Target (the DNA binding domain-containing methylated-DNA-[protein]-cysteine S-methyltransferase protein from Tuwongella immobilis): MFRVRNDGESNYDRIKRDVLAIVRDIPAGKVTTYAAIGAALDVMPRHVAYLLAMLTDLEQDDLPWYRVVGLAGKLSTTNPIRAGKQRAFLEAEGISFRGKWQIDAFDLVFFPIAPAAE

Starting nanobody, numbered sequentially along the chain: EVQLVESGGGLVQAGGSLRLSCAASGFSIIGAYATWYRQAPGKEREWVAAITSGGVTFYADSVKGRFTISRDNSKNTVYLQMNSLKPEDTAVYYCNVARLTSSGGGRDYWGQGTQVTVSS

The two are predicted to dock like this:
């Protein structure tokens, strides 16, 4: 499926590593967007969303995947169990919701991602 | 000792009702996300119902209108009220509770399951 290139790491694996490093650094009580991560890594937001949706159970237990949301703080509802879990974890960190899937006061909890310098 | 223990399963005739309980010990369900799953012999495990820490509920299409998930934080327990049971509901029912760790991830706890058998 994925090709090993230099040093035993595929392009997919490198992008995944970079996405996960960013996610690990999002502070509790803050969120960022798939678009913000994508812009920082020059990757489409949909690819960021796919990588996070395909995390193993062990990876999900180890990093705050739930702190990454859609534009303007809207949660994806494609997988309702995952969406419910994401909302519950964000609520436990003090994030408020307006309706089922919209973060209230998104601007106050948004954590921007600086692009990598080259 | 961290445990989730399901109870309330059994044999019931079609059209009947059962109430499952999932009691947690060694940790609190406050702030947690709770899900009921089921698995029939030879089939994949499927989710049935879920409830957030704030009480928002979700149901699989196959059980909507018949099953109700609830929680009682003071008893550290999650419930599944199952009404209008059908033979197709026959399965082992599992409780899953997920809550945040201090390290910023989540931790899942699973029970051993309780058998529900619905006879026609």
């Amino acid at each position: 499926m994925f090709r090993v290139r230099n040093d035993g790491e595929s392009n997919y694996d490198r992008i995944k590593r970079d996405v996960l490093a960013i996610v690990r650094d999002i502070p509790a009580g803050k969120v960022t967007t798939y678009a913000a991560i994508g812009a920082a890594l020059d990757v489409m937001p949909r690819h960021v969303a796919y990588l996070l949706a395909m995390l193993t159970d062990l990876e999900q237990d180890d990093l705050p995947w739930y702190r990454v949301v859609g534009l303007a703080g809207k949660l994806s509802t494609t997988n309702p169990i995952r969406a419910g879990k994401q909302r519950a974890f964000l609520e436990a960190e003090g994030i408020s919701f307006r309706g089922k899937w919209q973060i209230d006061a998104f601007d106050l909890v948004f954590f921007p991602i600086a692009p990598a310098a080259e | 000792e961290v445990q989730l223990v399901e109870s309330g399963g059994g044999l019931v005739q079609a059209g009947g009702s059962l109430r499952l309980s999932c009691a947690a010990s060694g940790f609190s369900i406050i702030g947690a996300y709770a899900t009921w799953y089921r698995q029939a012999p030879g089939k994949e495990r499927e989710w049935v119902a879920a409830i957030t820490s704030g009480g928002v509920t979700f149901y699989a299409d196959s059980v909507k209108g018949r099953f109700t998930i609830s929680r009682d934080n003071s008893k550290n327990t999650v419930y599944l009220q199952m009404n209008s049971l059908k033979p197709e509901d026959t399965a082992v029912y599992y409780c899953n509770v997920a809550r945040l760790t201090s390290s910023g991830g989540g931790r899942d706890y699973w029970g051993q399951g309780t058998q529900v058998t619905v006879s026609s």

The site centred on a helical stretch of the target from Pro80 to Ala92, flanked by an acidic patch around Asp61 and a loop bearing Lys100 and Trp101. The binder's Tyr33, Trp47, Thr52, Phe58 and Ala98 lay along that stretch. Its CDR3 reached the target's Asp61 and Tyr66, and its Asp108 formed a salt bridge with the target's Lys85. All structures and binding effects here are computational predictions, not measurements.

Step 1 combined S53W, V56W, F58H and G106R, which rendered the binder far less potent in the prediction. Its Phe58 had rested against the target's Gly84 and Trp101, and its Gly106 backbone had hydrogen-bonded to the target's Asp61. The variant could not be placed reliably, perhaps because two tryptophans crowded CDR2 while histidine weakened an aromatic contact.

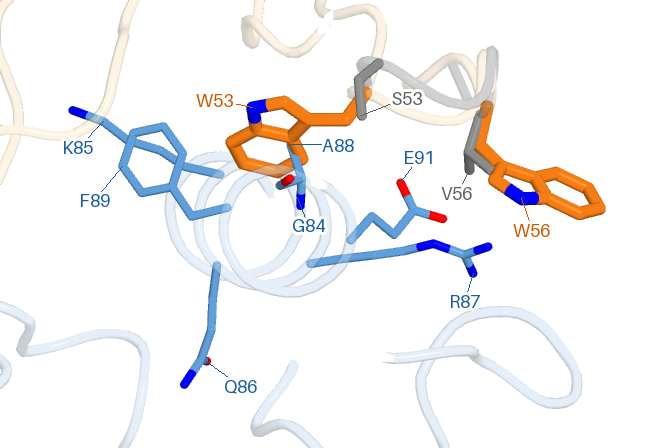
S53W and V56W overlaid on the earlier pose near target Arg87, Ala88 and Glu91, with old side chains gray, new ones orange and target residues blue. Throughout, dashed lines are the polar contacts of just the one model drawn; the text counts only contacts that most of the models share.

In step 2, T57I with R99F was a predicted loss for binding. The original residues only grazed the target's Lys100 and Phe89, respectively. The more hydrophobic pair gave no dependable pose, which such light contacts do not explain.

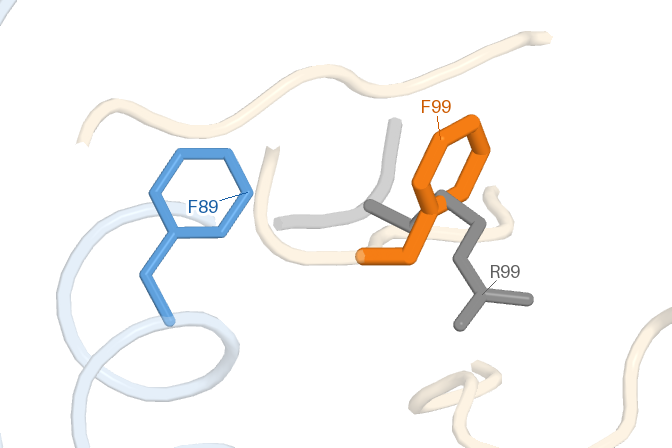
R99F beside target Phe89.

Introduced in step 3, G106K and D108Y severely compromised the modelled affinity. No trustworthy complex emerged. Tyrosine cannot reproduce the salt bridge to the target's Lys85, and lysine may have strained the CDR3 backbone where glycine had bonded to the target's Asp61.

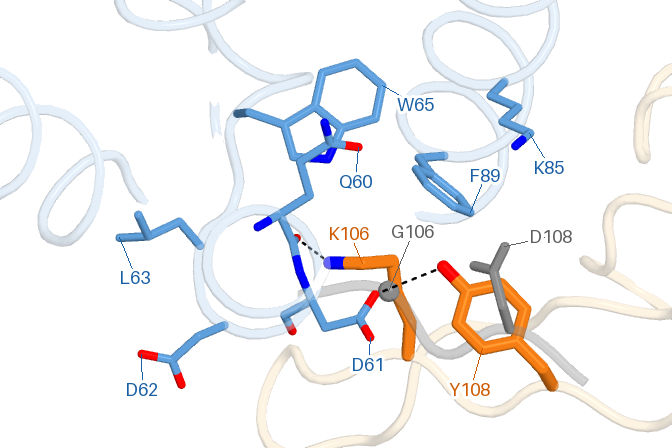
G106K and D108Y near target Asp61, Lys85 and Phe89.

For step 4, Y33F plus R99K, the predicted binding outlook was strongly positive. In CDR1, Tyr33 had hydrogen-bonded to the backbone of the target's Ile81. Phe33 packed against that residue instead, and kept the contacts with target Gly84, Lys85 and Ala88. The binder's Trp47 also reached the target's Pro80, while Lys99 brushed the target's Phe89 much as arginine had. A nonpolar ring may sit better on this helix, though the mutations were not separated. This became the current lead.

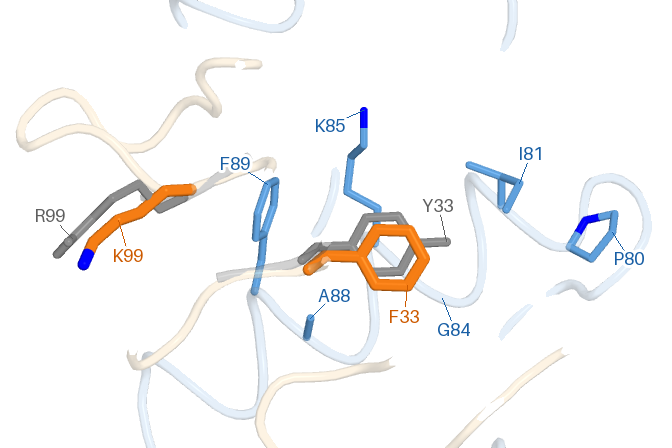
Y33F and R99K with target Ile81, Gly84, Lys85, Ala88 and Phe89.

Step 5, S53D with G105D, was predicted to leave the binder much less potent than the current lead. Its Ser53 had hydrogen-bonded to the target's Glu91, and its Gly105 lay beside the target's Asp61 and Asp62. The pose became uncertain, plausibly because both aspartates faced like charges.

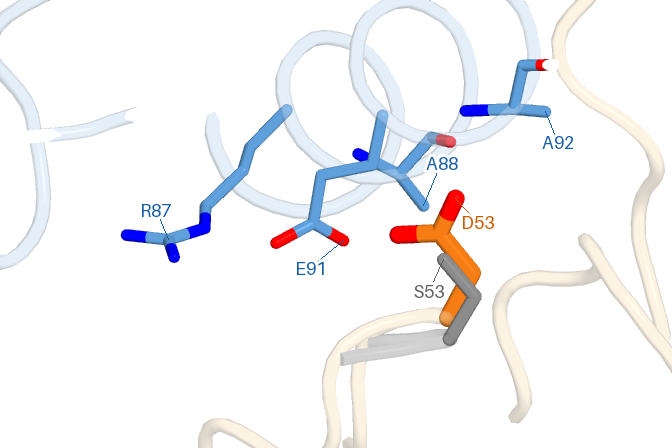
S53D overlaid on the earlier pose near target Ala88 and Glu91.

S103Y and G105M, in step 6, were a computed loss. Both CDR3 positions had skimmed the target's Asp61 and Asp62. Met105 did no more than that, and Tyr103 found no lasting contact. Meanwhile, the binder's Gly54 lost its backbone hydrogen bond to the target's Glu91, so the added bulk apparently bought nothing.

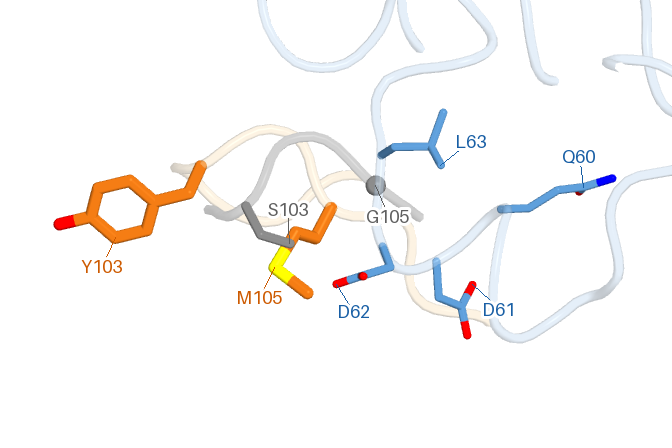
G105M and S103Y near target Asp61 and Asp62.

With F33Y, G54S, V56N and R107T in step 7, predicted affinity fell sharply. No convincing pose remained. Restoring the hydroxyl may have disturbed the ring's packing, serine may have hindered the glycine's backbone bond to target Glu91, and asparagine is a polar substitute for a valine that had leaned on target Arg87 and Lys100.

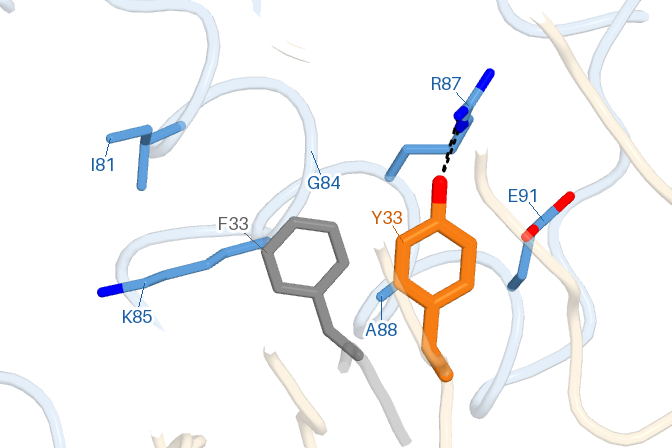
F33Y among target Ile81, Gly84, Lys85 and Ala88.

Step 8 brought S53G, V56E, A98I and G105D, and the computed outlook was strongly negative. The binding geometry was unresolved. Glycine removed the hydroxyl available to the target's Glu91, and aspartate again approached the acidic patch. Isoleucine may also have been too large where the binder's Ala98 had fitted against target Lys85 and Phe89.

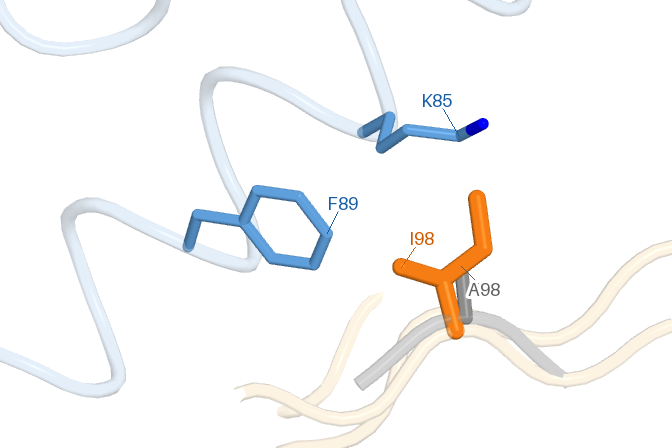
A98I overlaid on the earlier pose beside target Lys85 and Phe89.

In step 9, S53Y, G54R, G106H and D108E lowered the binder's predicted potency. Its His106 went well beyond glycine's light touch, packing against target Gln60, Trp65 and Phe89 and hydrogen-bonding to target Asp61. Its Glu108 kept the salt bridge. However, Tyr53 and Arg54 both gave up their predecessors' hydrogen bonds to the target's Glu91, which may have outweighed the new contacts.

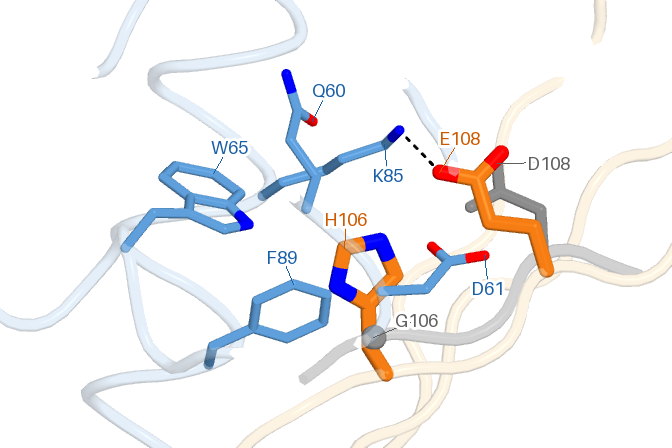
G106H and D108E with target Gln60, Asp61, Trp65, Lys85 and Phe89.

Step 10, F33Y with A50L, was a large predicted loss. The binder's Phe33 had packed on the target's Ile81, with its Ala50 just in reach of the same residue. Enlarging both may have overfilled that space, though without a credible pose this is only a guess.

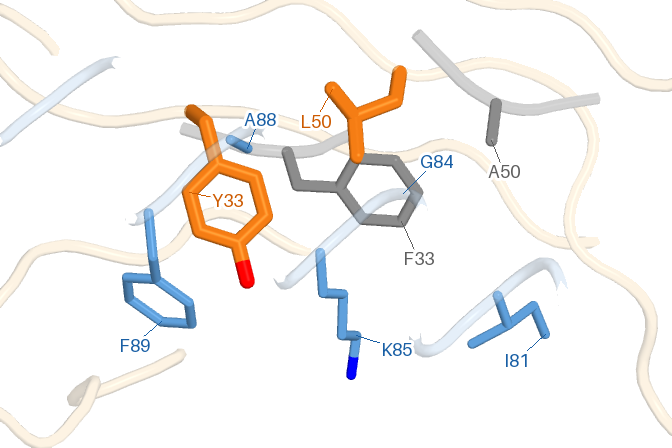
F33Y and A50L near target Ile81, Gly84 and Lys85.

Introducing T52S, A98G, T101Q and D108E in step 11 badly compromised the computed affinity. The variant had no reliable placement. The first two mutations each removed a methyl group from a packing residue, one facing target Arg87 and the other target Lys85 and Phe89. That seems a likelier cause than the glutamate, which had preserved the salt bridge in step 9.

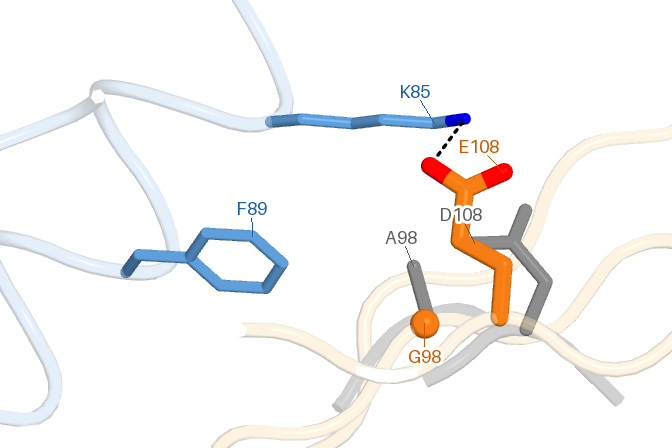
D108E and A98G beside target Lys85 and Phe89.

For step 12, L100Y and D108E, the modelled outlook was very unfavorable. The binder's Tyr100 kept leucine's contacts with target Tyr66, Phe89 and Glu93, reached Ala92, and hydrogen-bonded to Arg67 and Glu93. The salt bridge survived too. Yet the binder's Trp47 left target Pro80 and its Gly54 lost the bond to target Glu91, suggesting that the local gains shifted the whole nanobody.

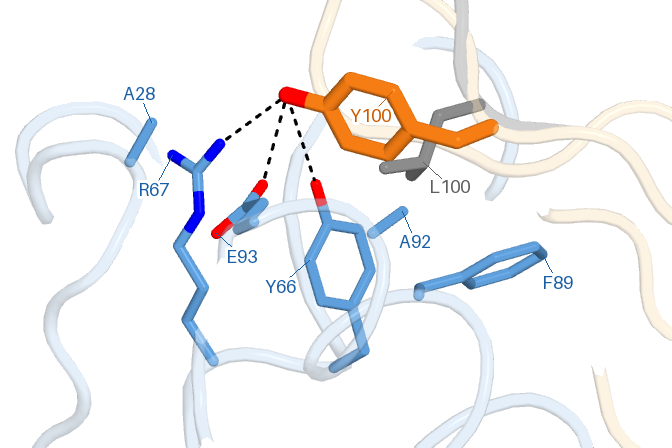
L100Y among target Tyr66, Arg67, Phe89, Ala92 and Glu93.

F33K, K99H, G104L and G105N, in step 13, made the binder far less potent by prediction. No clear pose was found. Lysine replaced the central ring with a positive charge near the target's Lys85, and leucine may have restricted the loop where Gly104 had bonded through its backbone to the target's Tyr66.

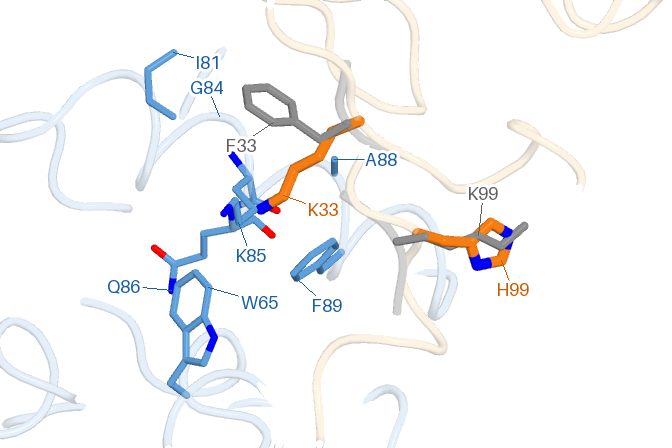
F33K and K99H overlaid on the earlier pose near target Ile81, Lys85 and Phe89.

Step 14, with S53M, S103L, G104L and R107N, was a heavy computed loss. Methionine could not replace serine's hydrogen bond to the target's Glu91, and two leucines near the acidic patch probably suited it poorly. The complex was too uncertain to single out a cause.

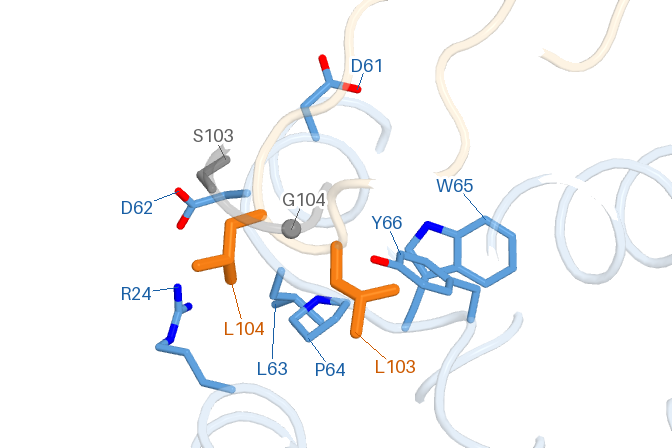
S103L and G104L overlaid on the earlier pose near target Asp61, Asp62 and Tyr66.

Introduced in step 15, F33Y and G104S greatly reduced the expected affinity. These small changes touched both the helix packing and the backbone bond to the target's Tyr66, and left no dependable pose. Every return to tyrosine had fared badly, though always alongside other mutations, and the starting binder had docked with it.

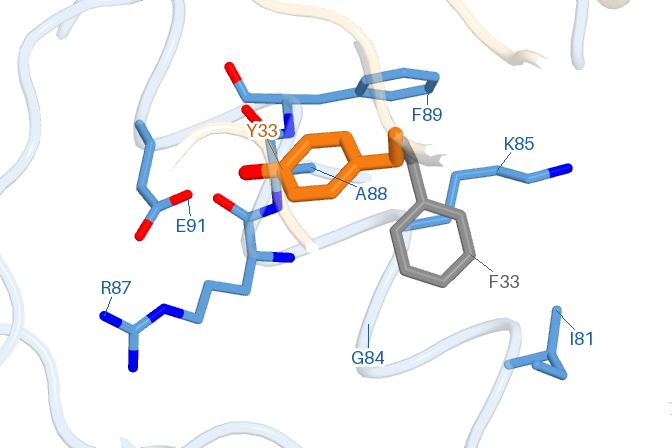
F33Y near target Ile81, Gly84, Lys85 and Ala88.

Step 16 combined G31K, A32S, L100P and S103R, and the predicted outlook was positive. The binder's Lys31 packed against target Ala92, which glycine had only grazed. Its Pro100 kept target Phe89 and gained Ala92, while releasing Tyr66 and Glu93. Ser32 still just brushed the target's Ala88, and Arg103 made no stable contact. The CDR3 backbone exchanged the bond from Gly104 to target Tyr66 for one from Gly106 to target Asp61. Proline may have helped settle the loop, but no mutation was isolated. This became the current lead.

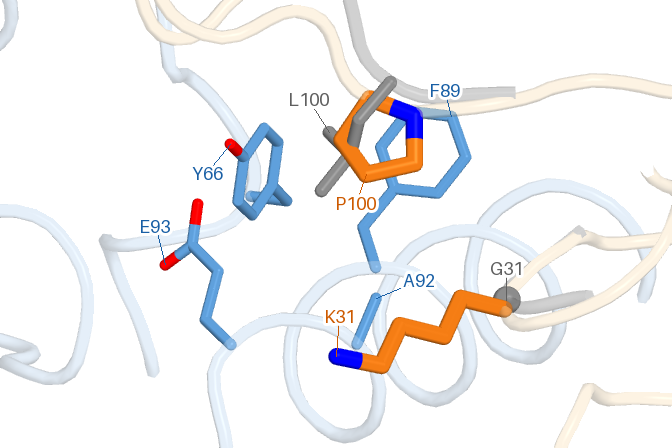
L100P and G31K with target Tyr66, Phe89, Ala92 and Glu93.

That design was the best overall, carrying Y33F, R99K, G31K, A32S, L100P and S103R. It was predicted to bind far better than the start, with moderate confidence in its interface.

Final sequence: EVQLVESGGGLVQAGGSLRLSCAASGFSIIKSFATWYRQAPGKEREWVAAITSGGVTFYADSVKGRFTISRDNSKNTVYLQMNSLKPEDTAVYYCNVAKPTSRGGGRDYWGQGTQVTVSS

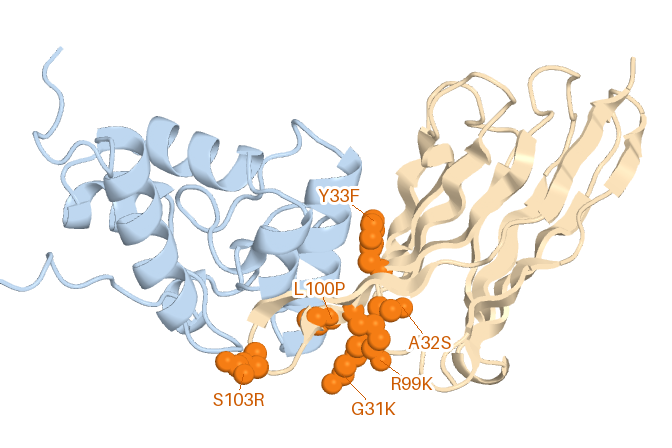
The final complex, with the target pale blue, the binder pale orange and side chains that differ from the start as orange spheres.

For this target, the predictions favor close, mostly nonpolar packing along the Pro80 to Ala92 stretch. On the binder, that means phenylalanine at 33, aromatics at 47 and 58, valine at 56, a small alanine at 98, and lysine at 31 with proline at 100 against the target's Ala92. They also favor Thr52, Ser53 and Gly54 hydrogen-bonding to the target's Glu91, an acid at 108 for its Lys85, and a glycine-rich CDR3 whose backbone can reach its Asp61.

They argue against bulky replacements in CDR2, new acids facing the target's Glu91 or acidic patch, and extra CDR3 contacts gained at the expense of the Glu91 hydrogen bonds. Since every step changed several residues, these preferences are firmer for combinations than for any single position.